# Shaping a nanobody interface against dynein light chain

The target was a eukaryotic dynein light chain, with this sequence: MSKHHEFNINADMTKEMQEEARNLVIQAFETESLENGVASFVKREFQKKYKGIWHCVVGKNFGSFVTHEMKGYIYMTWGPLSILLWKTVT

The starting binder was a 125-residue nanobody: EVQLVESGGGVVQPGGSLRLSCAASGFTGRVLRSYWYRQAAGIERELIASIFGSGKTAYVDSVKGRFTISRDNSENTMYLQMNSLRAEDTGLYYCAKLIVYFDDDGIPPALTDYWGQGTLVTVSS

Co-folded model of the target and the binder:
Amino acid sequence: MSKHHEFNINADMTKEMQEEARNLVIQAFETESLENGVASFVKREFQKKYKGIWHCVVGKNFGSFVTHEMKGYIYMTWGPLSILLWKTVT
Amino acid sequence: EVQLVESGGGVVQPGGSLRLSCAASGFTGRVLRSYWYRQAAGIERELIASIFGSGKTAYVDSVKGRFTISRDNSENTMYLQMNSLRAEDTGLYYCAKLIVYFDDDGIPPALTDYWGQGTLVTVSS
């Protein structure tokens, strides 16, 4: 028996950056048991690679409204899980 | 075709032990997490133990200290060691795996949960 998790993205971000964010979520799934652990992992790794100040929220059924830098926003869903990652100035 | 086959269930007295096995075959993707669930009659399936790709483990409070999840990657098999069994542990035990497939360029990876048919554990005096 199986259940496929539908993947959706809404982004202001280059395709390369979108793929990296997605891959970091997959890596986090292998190590992190809690949603805040996933968020911490993704934020830290993304900020290491792309510089700037990044923020990440991971959870189910949340609303968000954030101000972000151009080319610095991604909202991903994979089944019930939502991941928001965005960039701000200093 | 992905198949997960549980074994090792049976009838045991309170305070006893059982070791469940989950043999996996037929997949080419990467296993991100593996789980054990249990389902008592008339109740929703409950996640009780997880082992992550990293080897990290997690348990619900009701089984902590009594149950241990482990795996043997060379055999594509994972285990649940159940000690100090109680009547409330009676139920159908399922293994499950979260698997990612990296199939094609430009297409998002497929992320899929798989589960077996279950093995029955009965704890009774």
């Amino acid at each position: 028996m199986s259940k496929h998790h539908e993947f959706n993205i809404n982004a202001d971000m280059t395709k390369e950056m979108q793929e990296e964010a997605r891959n970091l979520v997959i890596q986090a799934f292998e190590t992190e048991s809690l949603e805040n652990g996933v968020a911490s992992f993704v934020k830290r790794e993304f900020q290491k690679k792309y510089k700037g100040i990044w923020h990440c929220v991971v959870g189910k059924n949340f609303g968000s409204f954030v101000t972000h830098e151009m080319k610095g926003y991604i909202y991903m869903t994979w089944g019930p899980l939502s991941i928001l990652l965005w960039k701000t100035v200093t | 075709e992905v198949q997960l086959v549980e074994s090792g269930g049976g009838v045991v007295q309170p305070g006893g032990s059982l070791r469940l096995s989950c043999a996996a075959s037929g997949f080419t993707g990467r296993v991100l997490r593996s789980y054990w669930y249990r389902q008592a009659a008339g109740i929703e399936r409950e996640l009780i133990a997880s082992i992550f790709g990293s080897g990290k483990t997690a348990y619900v409070d009701s089984v902590k200290g009594r149950f241990t999840i482990s795996r043997d990657n060379s055999e594509n098999t994972m285990y649940l060691q159940m000690n100090s069994l109680r009547a409330e542990d009676t139920g159908l035990y399922y293994c499950a795996k979260l698997i990612v497939y990296f199939d094609d360029d430009g297409i998002p990876p497929a992320l899929t949960d798989y589960w077996g048919q279950g093995t029955l554990v009965t704890v009774s005096s």

None of these nanobodies was made or assayed, so every structure and binding effect is a prediction. Residues are numbered sequentially along each chain, not by an antibody scheme.

The starting design placed CDR1 and CDR2 around the end of a target helix. Binder Arg30 formed a salt bridge with target Glu30, binder Arg33 and Ser54 hydrogen-bonded to the nearby backbone, and binder Phe52 lay against target Glu30, Glu32 and Ser33. CDR3 ran along the target's N-terminal strand, with binder Leu111 and Asp113 pairing backbone to backbone with target His5 and Lys3, respectively.

## 1. Val31Tyr, Ser54Tyr and Tyr114Leu

With Val31Tyr, Ser54Tyr and Tyr114Leu, the variant ranked far below the start. It had no reliable pose. Binder Ser54 had sat close against target Glu30 and Thr31, where tyrosine may not fit, but no single substitution could be blamed.

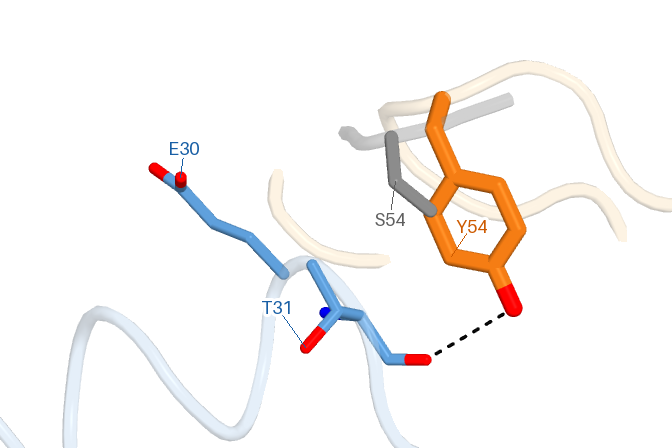
Ser54Tyr beside target Glu30 and Thr31, with the old side chain gray, the new one orange and target residues blue. The close-ups each come from a single predicted structure, whose polar contacts are dashed; the text goes by what most predictions agree on, which may be fewer bonds.

## 2. Pro109Val and Leu111Ser

Pro109Val and Leu111Ser strengthened predicted binding, and this variant became the current lead. In CDR3, Val109 gave up proline's packing against target Arg22 and Ile26. Ser111 kept the backbone pairing with target His5 and lost contact with target Phe29, but added a hydrogen bond to target Trp78. Binder Leu32 and Leu98 now reached target Trp78 and Phe29, respectively, so the smaller serine may have let other side chains cover those rings.

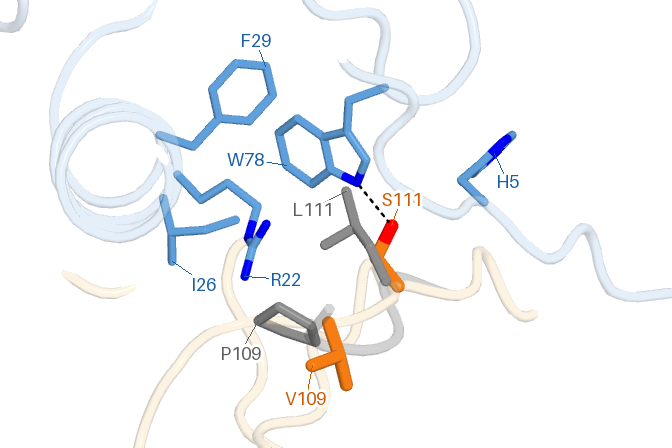
Leu111Ser and Pro109Val with target His5, Arg22, Ile26, Phe29 and Trp78.

## 3. Arg33Met and Val109Asn

Combining Arg33Met with Val109Asn ranked lower than the current lead. Methionine could not reproduce arginine's hydrogen bonds to the backbone of target Phe29 and Glu32. The pose shifted, bringing Met33 onto target Pro80 and costing contacts around target Glu30. Position 109 stayed peripheral, which made the CDR1 change the likelier cause.

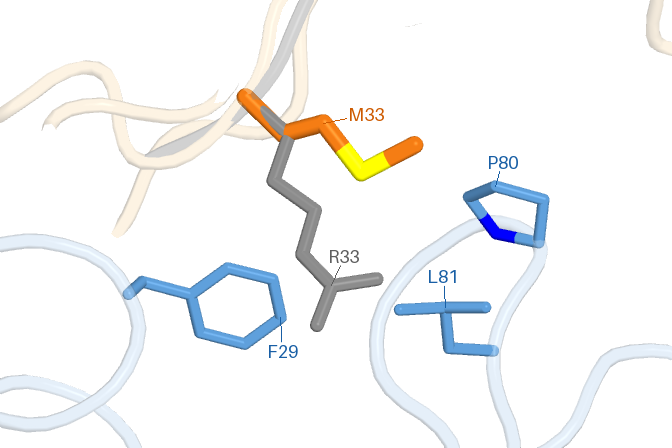
Arg33Met near target Phe29, Pro80 and Leu81, with the old binder laid onto the new pose.

## 4. Arg33Gln

Arg33Gln alone made predicted binding much weaker. Glutamine kept the hydrogen bond to the backbone of target Phe29 but lost the one to Glu32, along with the packing on Phe29. From this pose, the shorter side chain apparently could not span the helix end.

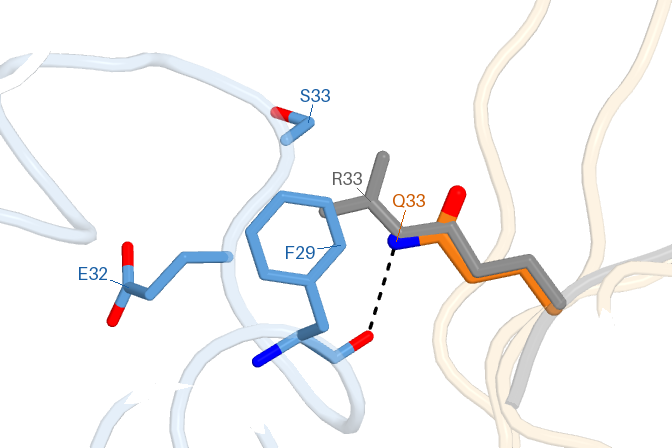
Arg33Gln with target Phe29, Glu32 and Ser33.

## 5. Asp113Ala

Asp113Ala left the ranking about the same and was not kept. Alanine lost the hydrogen bond to target His5 but preserved the backbone pairing with target Lys3, suggesting that the main chain did most of the work at this CDR3 position.

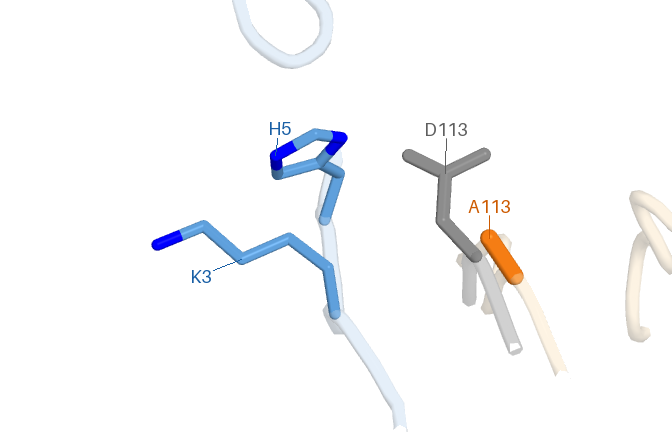
Asp113Ala beside target Lys3 and His5.

## 6. Arg30Tyr and Thr112Tyr

Together, Arg30Tyr and Thr112Tyr were expected to hurt binding. Tyr30 replaced the salt bridge to target Glu30 with a hydrogen bond and packing, while Tyr112 lay against target His4 where threonine had hydrogen-bonded to it. Either exchange could have been costly.

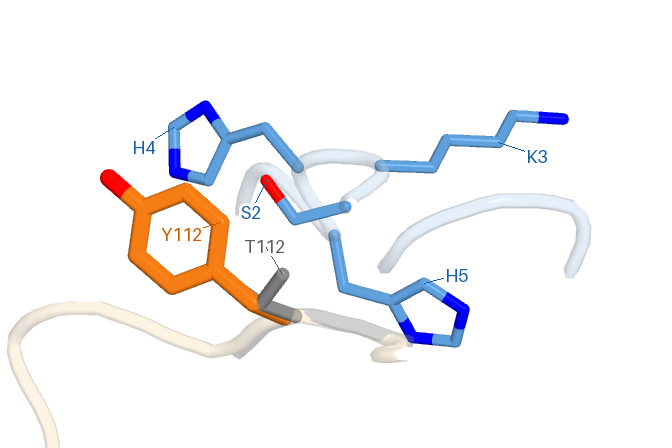
Thr112Tyr along target Ser2, Lys3, His4 and His5.

## 7. Ala110Gly, Ser111Pro and Asp113Gly

The variant carrying Ala110Gly, Ser111Pro and Asp113Gly ranked far lower. It could not be placed with confidence. This stretch had paired with target Lys3 and His5. Proline lacks an amide hydrogen and glycine loosens a strand, so the pairing plausibly came apart.

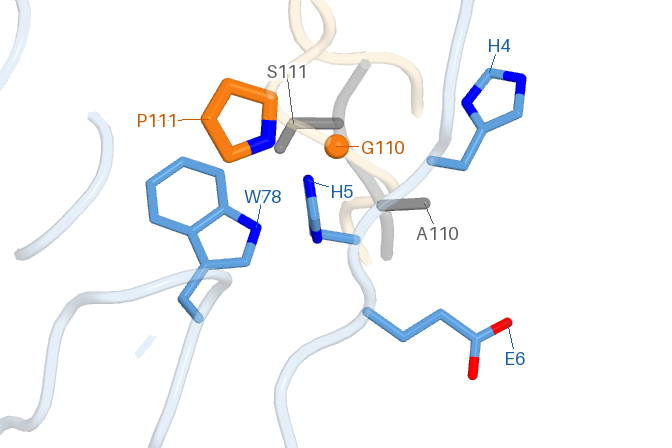
Ser111Pro and Ala110Gly with target His4, His5, Glu6 and Trp78.

## 8. Arg30Gly, Arg33Thr and Phe52Leu

Predicted binding was much weaker with Arg30Gly, Arg33Thr and Phe52Leu. No dependable pose emerged. The replaced side chains had all engaged the target between Phe29 and Ser33, and shortening them together probably removed too much of that grip.

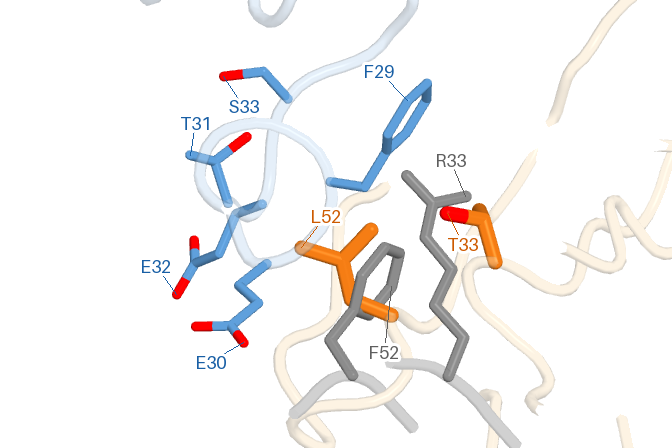
Phe52Leu and Arg33Thr beside target Phe29 through Ser33.

## 9. Phe52Ser

On its own, Phe52Ser ranked far below the current lead. Serine gained a hydrogen bond to the backbone of target Glu30 but lost the ring's packing on target Thr31 and Ser33. Binder Leu32 and Val100 also came off target Ile26. In this setting, the new polar contact seemed a poor trade for the lost packing.

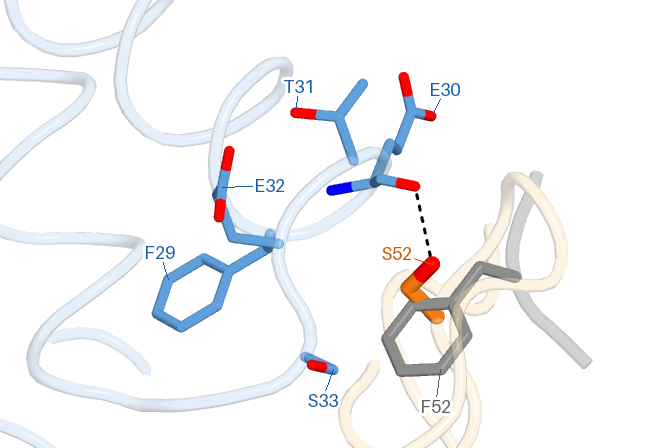
Phe52Ser with target Phe29 through Ser33.

## 10. Arg33Gln, Val109Pro and Asp113Ala

Arg33Gln, Val109Pro and Asp113Ala were jointly expected to hurt a great deal. The pose was too uncertain to read contacts from. The earlier single substitutions pointed toward Gln33 more than Ala113, though restoring Pro109 may have contributed.

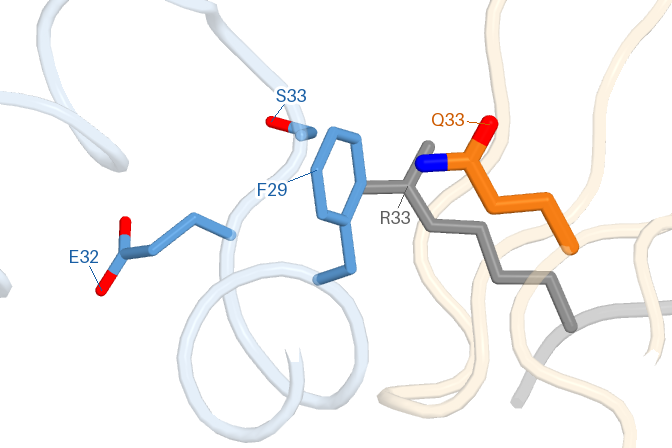
Arg33Gln near target Phe29, Glu32 and Ser33.

## 11. Ser54Asp

Ser54Asp sharply weakened predicted binding. Aspartate still touched target Thr31, but this CDR2 position lost its side-chain and main-chain hydrogen bonds to the backbone of target Glu30. Binder Gly53 picked up a backbone bond there instead. A carboxylate cannot donate a hydrogen bond as serine does, and its charge probably suited this acidic patch poorly.

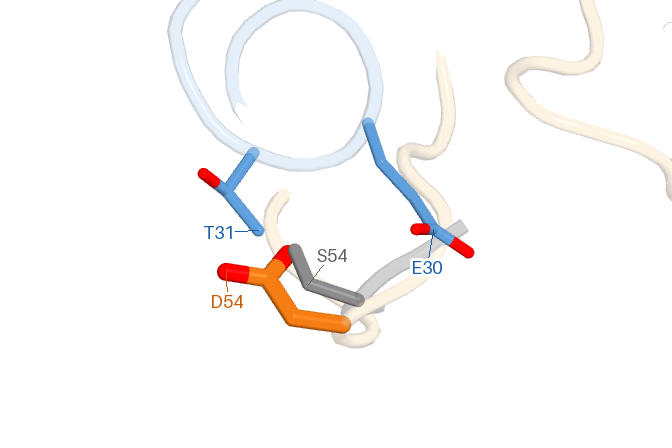
Ser54Asp beside target Glu30 and Thr31.

## 12. Ser111Ile

The Ser111Ile variant ranked far lower. Isoleucine retained the pairing with target His5 and packed against target Trp78, but the hydrogen bond to that tryptophan disappeared, as did binder Leu32's contact with it. A small polar residue appeared to fit this spot better.

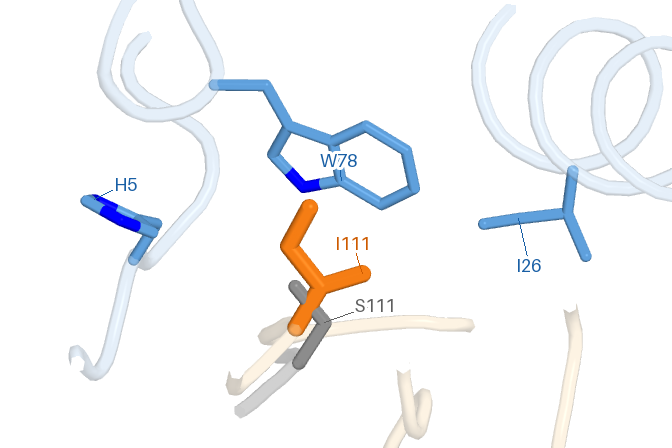
Ser111Ile with target His5, Ile26 and Trp78.

## 13. Ile107Leu and Ser111Leu

Ile107Leu with Ser111Leu gave much weaker predicted binding. Leu107 kept contact with target Glu19 and added target Arg22. Leu111 regained target Phe29 but could not hydrogen-bond to target Trp78, and binder Leu32 and Leu98 lost their hold on those rings. This echoed variant 12, suggesting that bulk at 111 crowded out useful contacts in this pose.

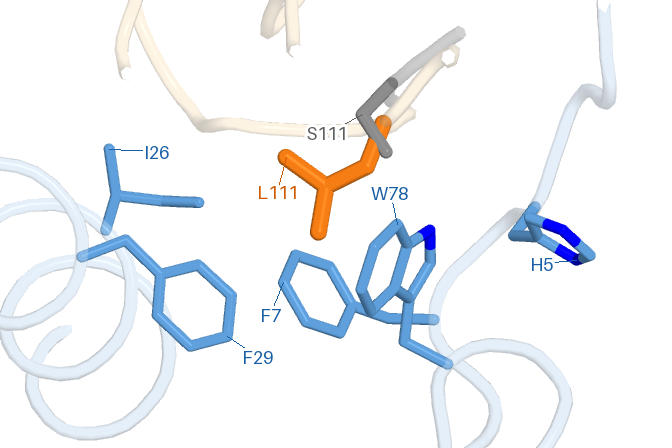
Ser111Leu among target His5, Phe7, Ile26, Phe29 and Trp78.

## 14. Phe52Lys and Asp113Tyr

Phe52Lys and Asp113Tyr dropped the variant far below the current lead. It had no trustworthy pose, so contacts could not explain the result. Losing the CDR2 ring and adding bulk beside the target strand were both possible causes.

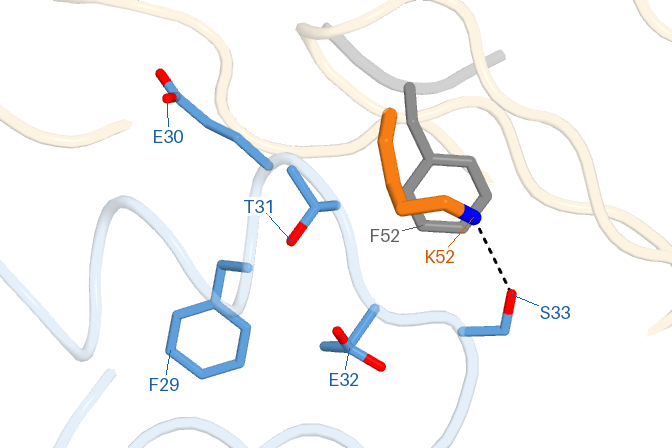
Phe52Lys beside target Phe29 through Ser33.

## 15. Phe52Ser, Ala110Leu and Tyr114Gln

With Phe52Ser, Ala110Leu and Tyr114Gln, the variant ranked higher and became the current lead. The pose shifted. Where Ala110 had only grazed the target strand, Leu110 took over the backbone pairing with target His5 from Ser111 and packed against target His5 and Trp78. Ser52 hydrogen-bonded to the backbone of target Thr31 and touched target Glu32, while Gln114 eased away from target Ser2.

Because Phe52Ser alone had ranked far lower, its effect evidently depended on its companions. The new strand register around Leu110 was a plausible source of the gain, although no variant isolated it.

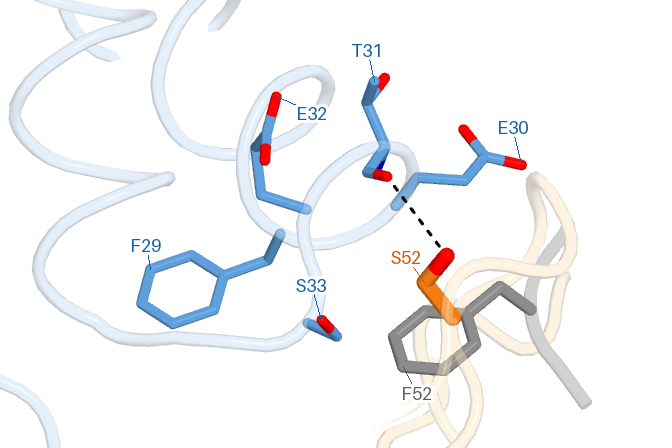
Phe52Ser near target Phe29 through Ser33.

## 16. Ser50Arg, Gly53Glu and Val109Thr

Ser50Arg, Gly53Glu and Val109Thr were expected to hurt severely. The binder's placement became uncertain. Its Ser50 and Gly53 had hydrogen-bonded to the backbone of target Ser33 and Glu30, close approaches that large charged residues might disrupt. An effect from replacing Val109, which had rested on target His4, could not be excluded.

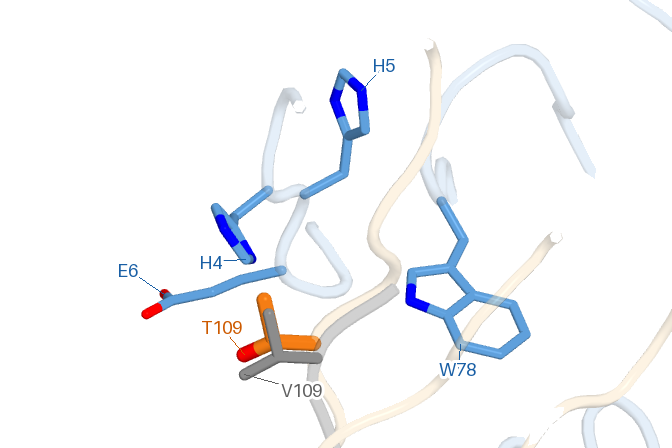
Val109Thr with target His4, His5, Glu6 and Trp78.

## 17. Ser111Ile

This time Ser111Ile ranked about level with the current lead, and serine was retained. Since the shift, position 111 had only skimmed the target strand, and isoleucine simply added packing on target His4. Unlike in variant 12, there was no hydrogen bond to target Trp78 to lose, which probably explained the tolerance.

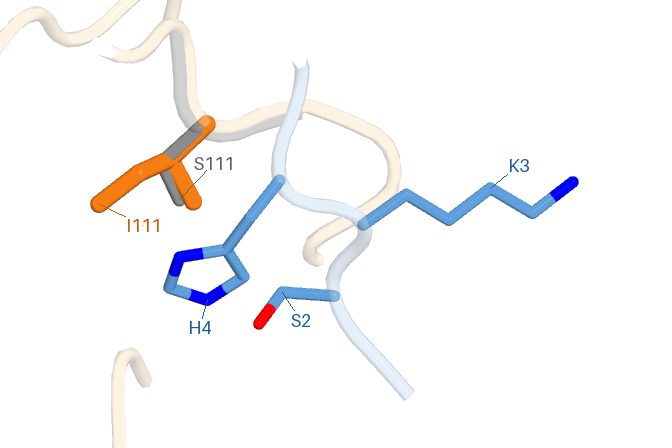
Ser111Ile beside target Ser2, Lys3 and His4.

## 18. Arg33Gln

Arg33Gln now strengthened predicted binding and was carried forward. Glutamine gave up arginine's packing but hydrogen-bonded to the backbone of both target Phe29 and Glu32, the latter of which it had missed in variant 4. The shifted pose may have let a shorter, less flexible side chain do the same job. Binder Gln114 also settled against target Ser2, but other contacts were lost, so the gain was only partly explained.

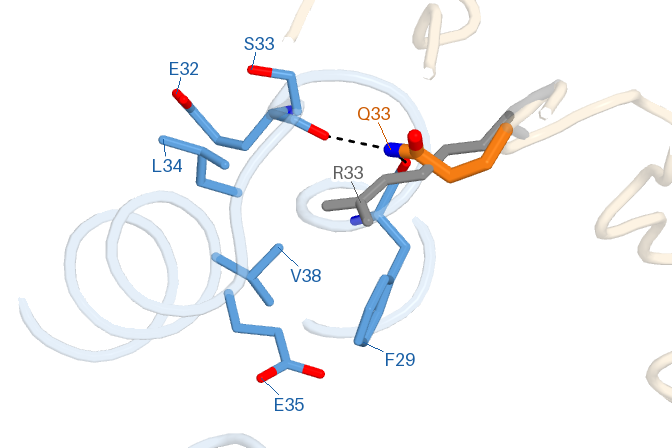
Arg33Gln with target Phe29, Glu32, Ser33, Leu34, Glu35 and Val38.

## The best design and what the target favored

Variant 18 was the best overall and ranked far above the start. It carried Arg33Gln, Phe52Ser, Pro109Val, Ala110Leu, Leu111Ser and Tyr114Gln.

Its sequence was: EVQLVESGGGVVQPGGSLRLSCAASGFTGRVLQSYWYRQAAGIERELIASISGSGKTAYVDSVKGRFTISRDNSENTMYLQMNSLRAEDTGLYYCAKLIVYFDDDGIPVLSTDQWGQGTLVTVSS

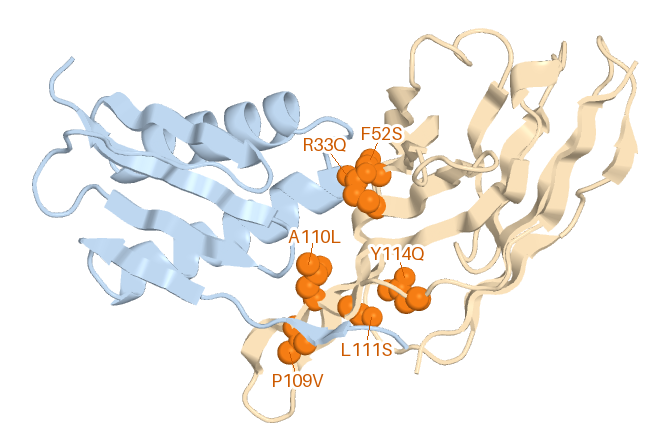
The whole final complex, with the target pale blue, the binder pale orange and side chains that differ from the start as orange spheres.

The predictions favored a binder that held both the target's helix end and its N-terminal strand. At the helix end, that meant a positive residue at binder position 30 facing target Glu30, and a donor at 33 able to reach the backbone of both target Phe29 and Glu32. Small binder residues, Ser52, Gly53 and Ser54, bonded to the neighboring target backbone.

Along the strand, the favored design paired binder Leu110 and Thr112 with the backbone of target His5 and Lys3. Hydrophobic side chains at binder positions 32, 100 and 110 covered target Trp78. Salt bridges joined binder Lys56 to target Glu32 and binder Asp113 to target Lys3.

The predictions disfavored aspartate at 54 and, on the less direct evidence of combined substitutions, bulky replacements for the small CDR2 residues and proline or glycine in the pairing stretch of CDR3. Other preferences depended on the pose. Before the register shifted, binder Arg33, Phe52 and Ser111 were costly to replace. Afterward, glutamine was preferred at 33, serine was accommodated at 52 and isoleucine was tolerated at 111.